Changing a minibinder against an archaeal MIP18 family-like protein

The target is a MIP18 family-like domain-containing protein from a Nanoarchaeota archaeon.

Target sequence: MADIYGFEREKEEPDMVYEDLPLEKVPEMKSTKETEAPKKDAVKLGAKEIENKIGDTNVIEALKKIKDPEIDMDIWTLGLIYDMEVEGSAVEVTMTFTSPMCPFGPQIVDNVKKGITDLGYEEPKVDVVFDPVWEPSEDVKEMLGV

Starting binder: SYAEEEAEVRREAARLKAEYIDRIRNGDISDAELMEVFAYVRMLKDRYRNNPAAKMALIKLMLLINYAHSEYLRRQQ

Computed backbone of the complex, before any changes:
């Protein structure tokens, strides 16, 4: 059981690059008509910029309680949150993962939704994006000494 | 002892860095092999979860692996 999880180096991997969570599964609302709703899926804001934008730290504190199971660090400190919108009780979250190969993506998204609804908000719309590619936050780079 | 475990983990982390970080950063690794590296480090994190220094070394290794992979992916865009 604790055998070799790491290695058998014989592979060739047959598949192309692609992510566990396709961006297009986010509902594109009117694909039956030519919809050109402006999307902000690729916009990345800094952590301070998001904090200033939404003004309500309760959502941010909820996100800081959610850990990436691979890293055992919260998704806010890791820099996985690219943008948020808060309007009344409606919340939208734009986020990524440290890797598109992350097997815990759906669990993290569910935890984000639960953390926000536990505060009394409506279930948030969560957009998972892989552009821009994740980069460690300044806090994480400092911990790594890079 | 915890000190012996920490030394063993630091040695293994150094071996994994030497073997994989440059390969991951340069794309010289298949997705299947990279998934196996993730799974192996995840197993080590679980094995040493009660040893704080060993666990921290493994968290840092996992972060380095993810960062190296993200550097590769960024160049592909």
């Amino acid at each position: 059981m604790a055998d070799i999880y790491g290695f058998e180096r014989e592979k060739e991997e047959p598949d192309m690059v692609y992510e566990d969570l396709p961006l297009e599964k986010v509902p594109e609302m009117k694909s039956t008509k030519e919809t050109e709703a402006p999307k902000k899926d690729a916009v990345k804001l800094g952590a301070k910029e998001i904090e200033n934008k939404i003004g309500d730290t309760n959502v941010i504190e909820a996100l800081k309680k959610i850990k990436d199971p691979e890293i055992d660090m919260d998704i806010w400190t890791l820099g996985l949150i690219y943008d948020m919108e808060v309007e009344g009780s409606a919340v939208e979250v734009t986020m990524t993962f440290t890797s598109p190969m992350c097997p815990f993506g759906p669990q993290i998204v569910d935890n984000v939704k639960k953390g926000i609804t536990d505060l009394g908000y409506e279930e948030p719309k969560v957009d998972v994006v892989f552009d821009p590619v994740w980069e460690p936050s300044e806090d994480v780079k400092e911990m790594l000494g890079v | 002892s915890y000190a012996e475990e920490e030394a063993e983990v630091r040695r293994e982390a150094a071996r994994l860095k030497a073997e994989y970080i440059d390969r991951i950063r340069n794309g010289d690794i298949s997705d299947a092999e990279l998934m196996e590296v993730f799974a192996y480090v995840r197993m080590l994190k679980d094995r040493y979860r009660n040893n704080p220094a060993a666990k921290m070394a493994l968290i840092k290794l996992m972060l380095l692996i993810n960062y190296a992979h993200s550097e590769y992916l960024r160049r592909q865009q």

All structures and changes in binding here are computed, not measured.

Round 1. N66W changes a binder helix 3 asparagine that hydrogen bonds to target T98 and rests against T98 and W134. The mutant's predicted binding is diminished. Tryptophan touches target D68, E70, I71 and T98 but loses the hydrogen bond and W134, while binder K45 and H69 also lose contacts. The ring is probably too bulky to keep the polar fit.

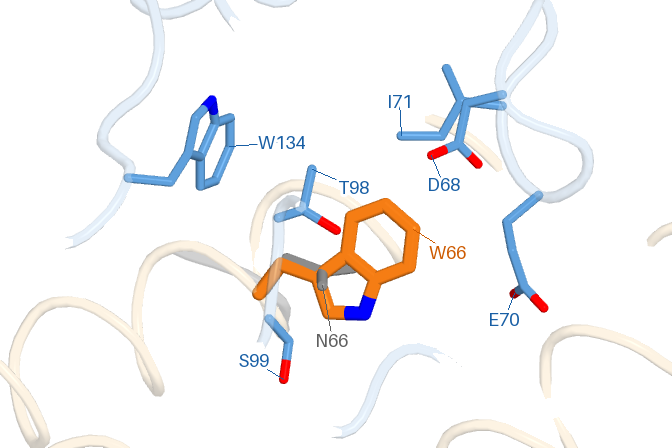
N66W beside target D68, E70, I71, T98, S99 and W134, with the old side chain gray, the new one orange and target residues blue. These views use one predicted model apiece and draw its polar contacts as dashes; only those that persist from model to model count as bonds in the text.

Round 2. Y67K replaces a helix 3 tyrosine lying against target P136 and V146. It would seem to leave predicted affinity lower. Lysine finds no lasting partner, and the binder shifts, trading several contacts. A charged side chain is likely a poor cover for this nonpolar patch.

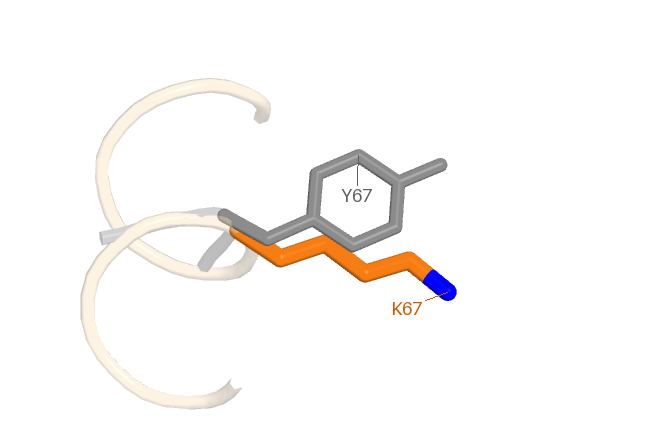
Y67K, with the old binder laid onto the new pose and no target residue near enough to draw.

Round 3. I59W enlarges a helix 3 residue touching target I71 and D72. The computed verdict is essentially no change. Tryptophan additionally reaches target M73 and M143, but the binder moves and its K45 and K55 lose their salt bridges to target D72. The gains and losses may cancel.

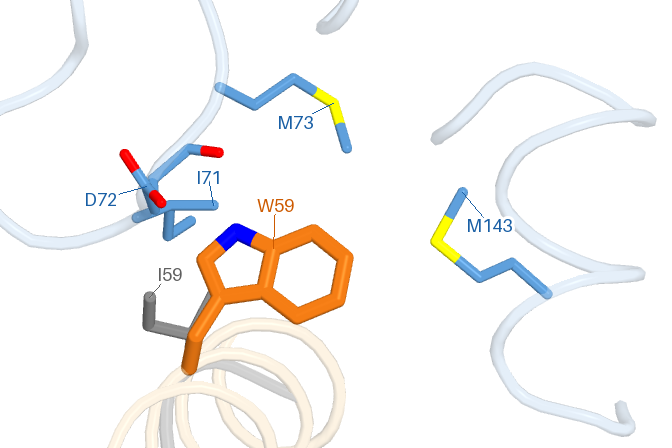
I59W near target I71, D72, M73 and M143, with the old binder overlaid on the new pose.

Round 4. L63M alters the helix 3 leucine nestled against target I71, V140 and L144. Predicted binding is roughly preserved. Methionine keeps those partners and adds target M73, so another hydrophobic side chain of similar size appears acceptable in this design.

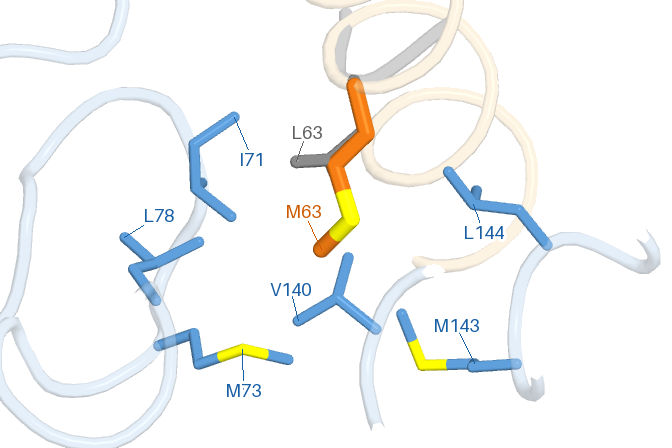
L63M among target I71, M73, L78, V140, M143 and L144.

Round 5. S70I replaces a helix 3 serine that sits against target W134 and hydrogen bonds to its backbone. Modelled affinity comes out far lower. Isoleucine touches target V133 instead, the binder shifts, and its K45 loses the salt bridge to target D72. The branched side chain probably needs more room than this spot offers.

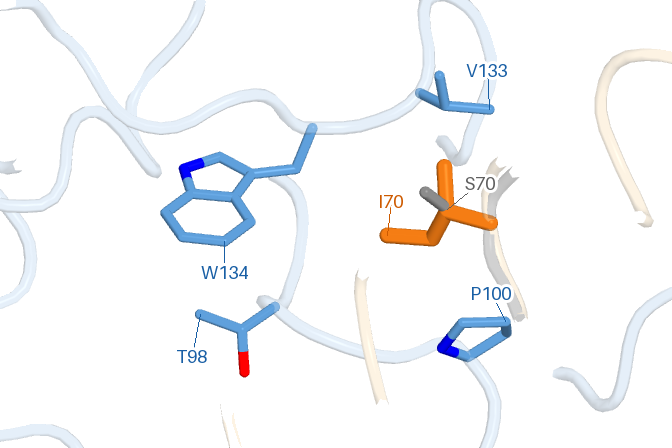
S70I near target T98, P100, V133 and W134, with the old binder overlaid on the new pose.

Round 6. L64V shortens a helix 3 leucine that only grazes target L144. With it introduced, the prediction is little or no change. Valine does settle against L144, but this contact seems too peripheral to matter much.

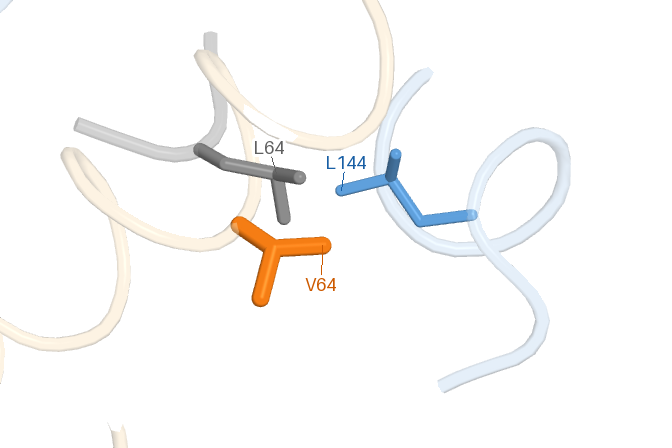
L64V beside target L144.

Round 7. K45M replaces the helix 2 lysine that forms a salt bridge with target D72. Predicted binding is enhanced, making this the best design so far, and M45 carries forward. Methionine lies against target I71, and binder L63 now reaches target M73. Extending the hydrophobic cluster around I71 is plausibly worth more than the salt bridge, since water competes for charged groups.

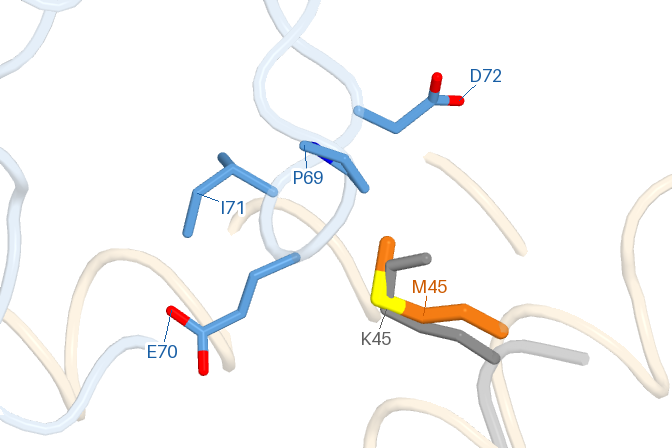
K45M beside target P69, E70, I71 and D72.

Round 8. L63M is now made alongside M45, where the leucine touches target I71, M73, V140 and L144. It would seem to lower predicted affinity. Methionine misses M73, binder M45 slips from target I71 to E70, and binder S70 loses its packing against target W134. Leucine already reaches M73 here, so the swap may only unsettle the cluster. A neutral change need not stay neutral once another position changes.

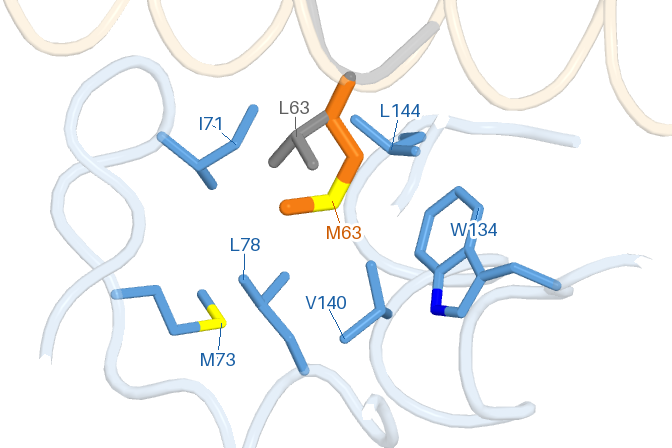
L63M among target I71, M73, L78, W134, V140 and L144, with the old binder overlaid on the new pose.

Round 9. S70I is also tried with M45 present, replacing the serine that hydrogen bonds to and rests on target W134. The computed verdict is severe impairment. The binder cannot be placed reliably, so there are no new contacts to interpret, though crowding would fit round 5.

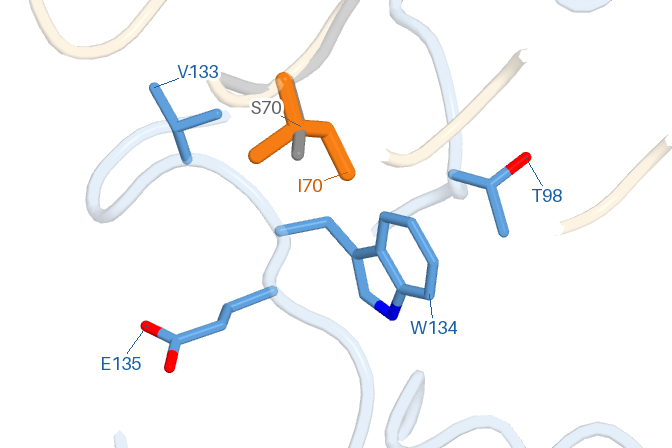
S70I near target T98, V133, W134 and E135, with the variant overlaid on the earlier design's pose.

Round 10. N66D puts a negative charge on the residue that hydrogen bonds to target T98 and touches W134. Predicted binding is about preserved. Aspartate keeps the T98 bond but leaves W134. The binder shifts, gaining contacts around target P100, M101 and P103 while losing some at I71 and M73. Keeping the hydrogen bond may be why the swap is tolerated.

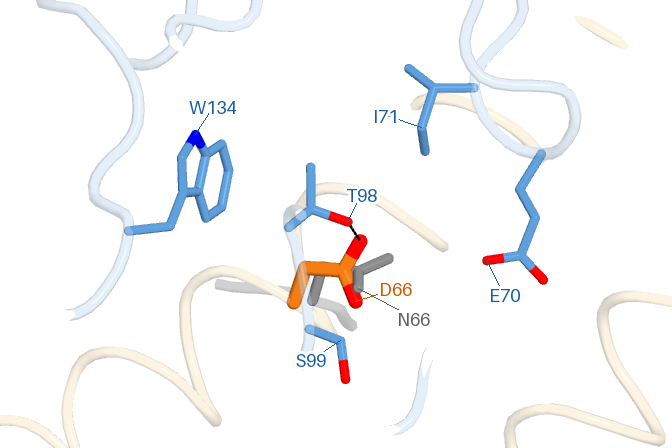
N66D beside target E70, I71, T98, S99 and W134.

Round 11. S70A removes the serine hydroxyl where the binder hydrogen bonds to the backbone of target W134. Expected affinity stays about where it was. Alanine still rests on W134 without that bond, suggesting that smallness matters more here than polarity.

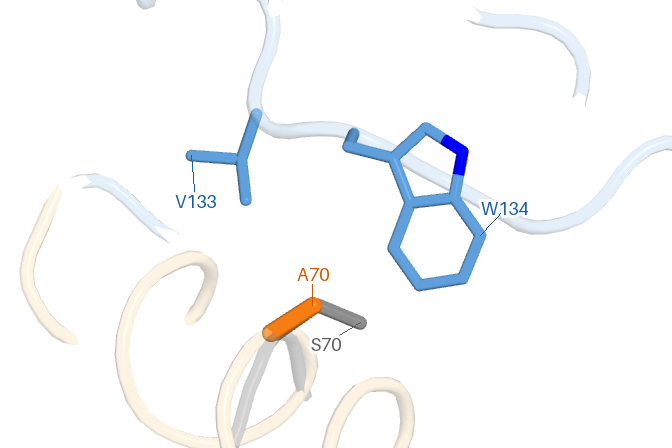
S70A beside target V133 and W134.

Round 12. R74Y replaces a late helix 3 arginine that, in the best design so far, hydrogen bonds to the target W134 backbone and touches E135. The predicted verdict is no real change. Tyrosine merely brushes target V133, and binder Q77 loses a hydrogen bond to target D131. These polar contacts apparently contribute little.

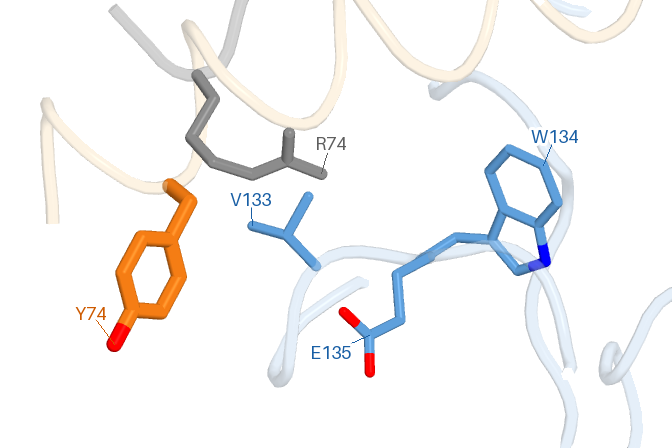
R74Y beside target V133, W134 and E135.

Round 13. R74K swaps the same arginine, with its contacts to target W134 and E135, for a shorter basic residue. Modelled binding is largely preserved. Lysine touches target V133 and forms a salt bridge with E135, without evident benefit, so this position looks permissive.

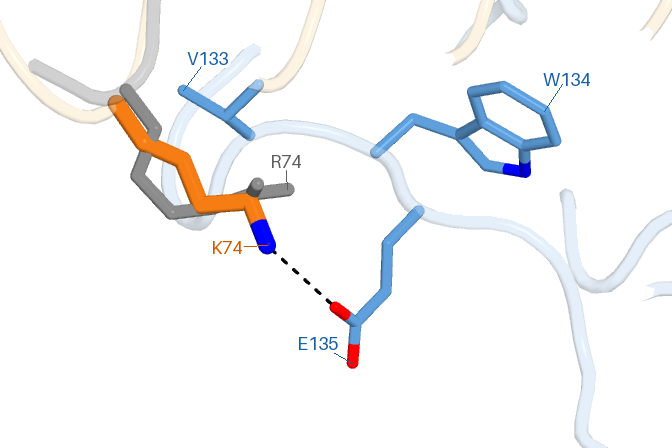
R74K beside target V133, W134 and E135.

Round 14. M45R replaces the helix 2 methionine resting on target I71. It would seem to leave predicted affinity lower. Arginine instead lies against target E70 and hydrogen bonds to its backbone, while binder L63 loses target M73. Both contacts gained in round 7 disappear, supporting the idea that this position prefers hydrophobic packing to positive charge.

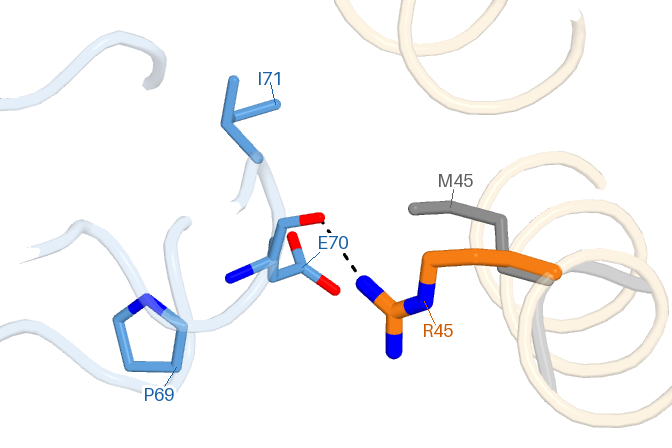
M45R near target P69, E70 and I71, with the old binder overlaid on the new pose.

Round 15. L64S puts a small polar residue in place of a leucine that now rests against target L144. The computed verdict is about no change. Serine hardly reaches L144, the binder shifts, and its Q77 loses the bond to target D131. As with valine, little seems to depend on this side chain.

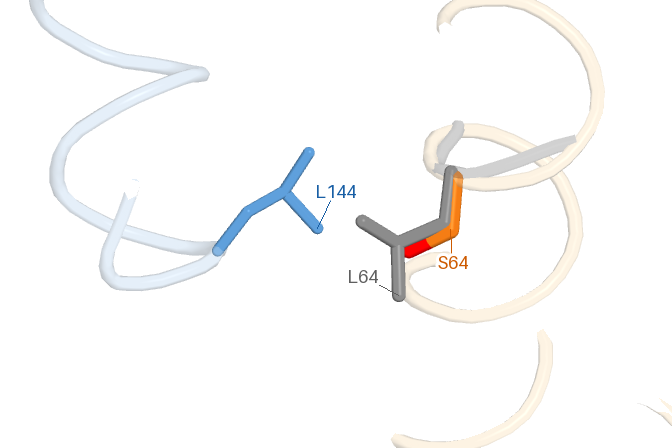
L64S beside target L144, with the old binder overlaid on the new pose.

Round 16. S70M puts a long, flexible side chain where serine touches and hydrogen bonds to target W134. Predicted binding is greatly diminished. Methionine contacts target T98, S99, V133 and W134, but the binder shifts and its L73 and Q77 come away from V133. Since alanine is tolerated, the likely problem is bulk displacing the end of the helix, despite the added contacts.

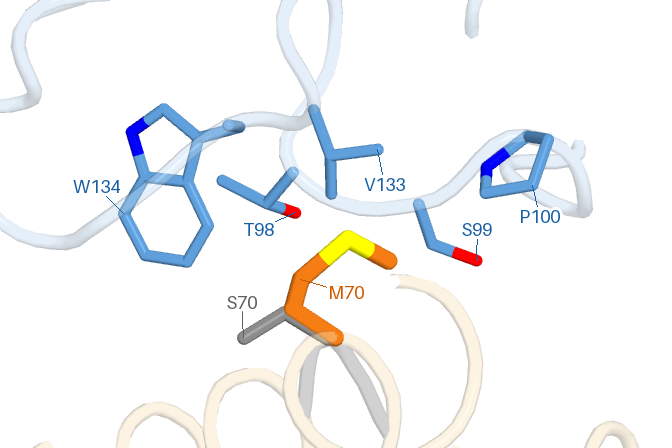
S70M among target T98, S99, P100, V133 and W134, with the old binder overlaid on the new pose.

Round 17. N66H replaces the asparagine that hydrogen bonds to target T98 and touches W134. Modelled affinity comes out higher, so H66 joins M45 in the best design so far. Histidine gives up W134 but keeps the T98 bond, adds one to target E70, and lies against E70, I71 and T98. Its compact polar ring probably combines the reach of tryptophan with the hydrogen bonding of asparagine.

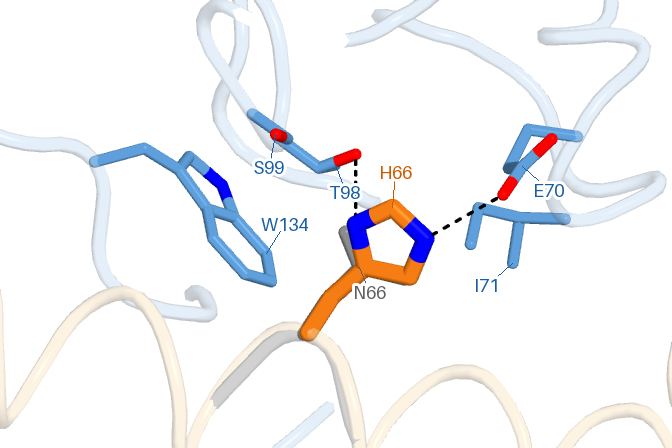
N66H beside target E70, I71, T98, S99 and W134.

Round 18. Y67L replaces the tyrosine covering target P136 and V146. The predicted verdict is little change, and tyrosine stays. Leucine keeps only P136. Set against the lysine result, this suggests that nonpolar contact is needed here but an aromatic ring is optional.

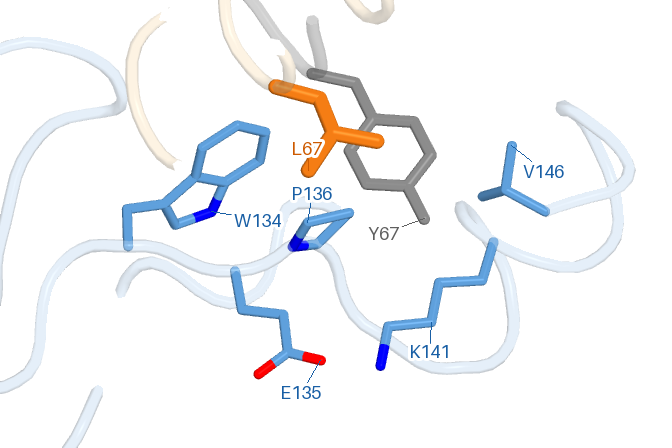
Y67L near target W134, E135, P136, K141 and V146.

The best design overall carries K45M and N66H. It is predicted to bind far better than the starting binder, and its interface is modelled with confidence.

Final binder: SYAEEEAEVRREAARLKAEYIDRIRNGDISDAELMEVFAYVRMLMDRYRNNPAAKMALIKLMLLIHYAHSEYLRRQQ

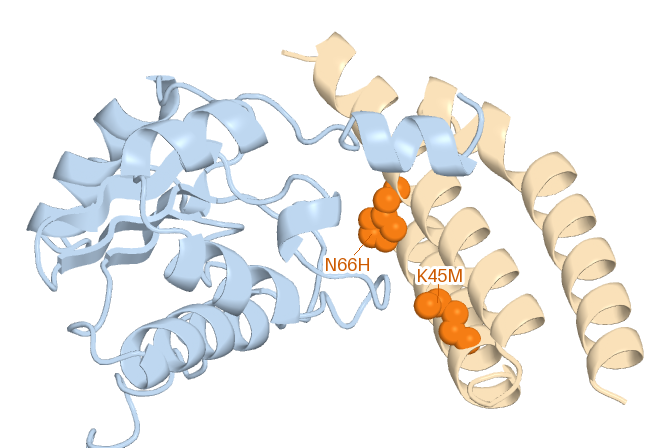
The final complex, with the target pale blue, the binder pale orange and the changed side chains as orange spheres.

The predictions favor hydrophobic cover for target I71, M73, V140 and L144, supplied by binder M45 and L63 together. They favor histidine at binder position 66, bonding to target E70 and T98, a small serine or alanine at 70 against target W134, and tyrosine or leucine at 67 over target P136. Binder positions 64 and 74 tolerate varied side chains, and extra bulk at 59 brings no gain. The binder's helix 2 contacts with target M101 and its R42 and K55 salt bridges to target E70 and D72 remain in the final model, but those residues are never varied. The choices to avoid, going by the predictions, are positive charge at binder 45 or 67, tryptophan at 66, methionine at 63 once M45 is present and, above all, a bulky residue at 70.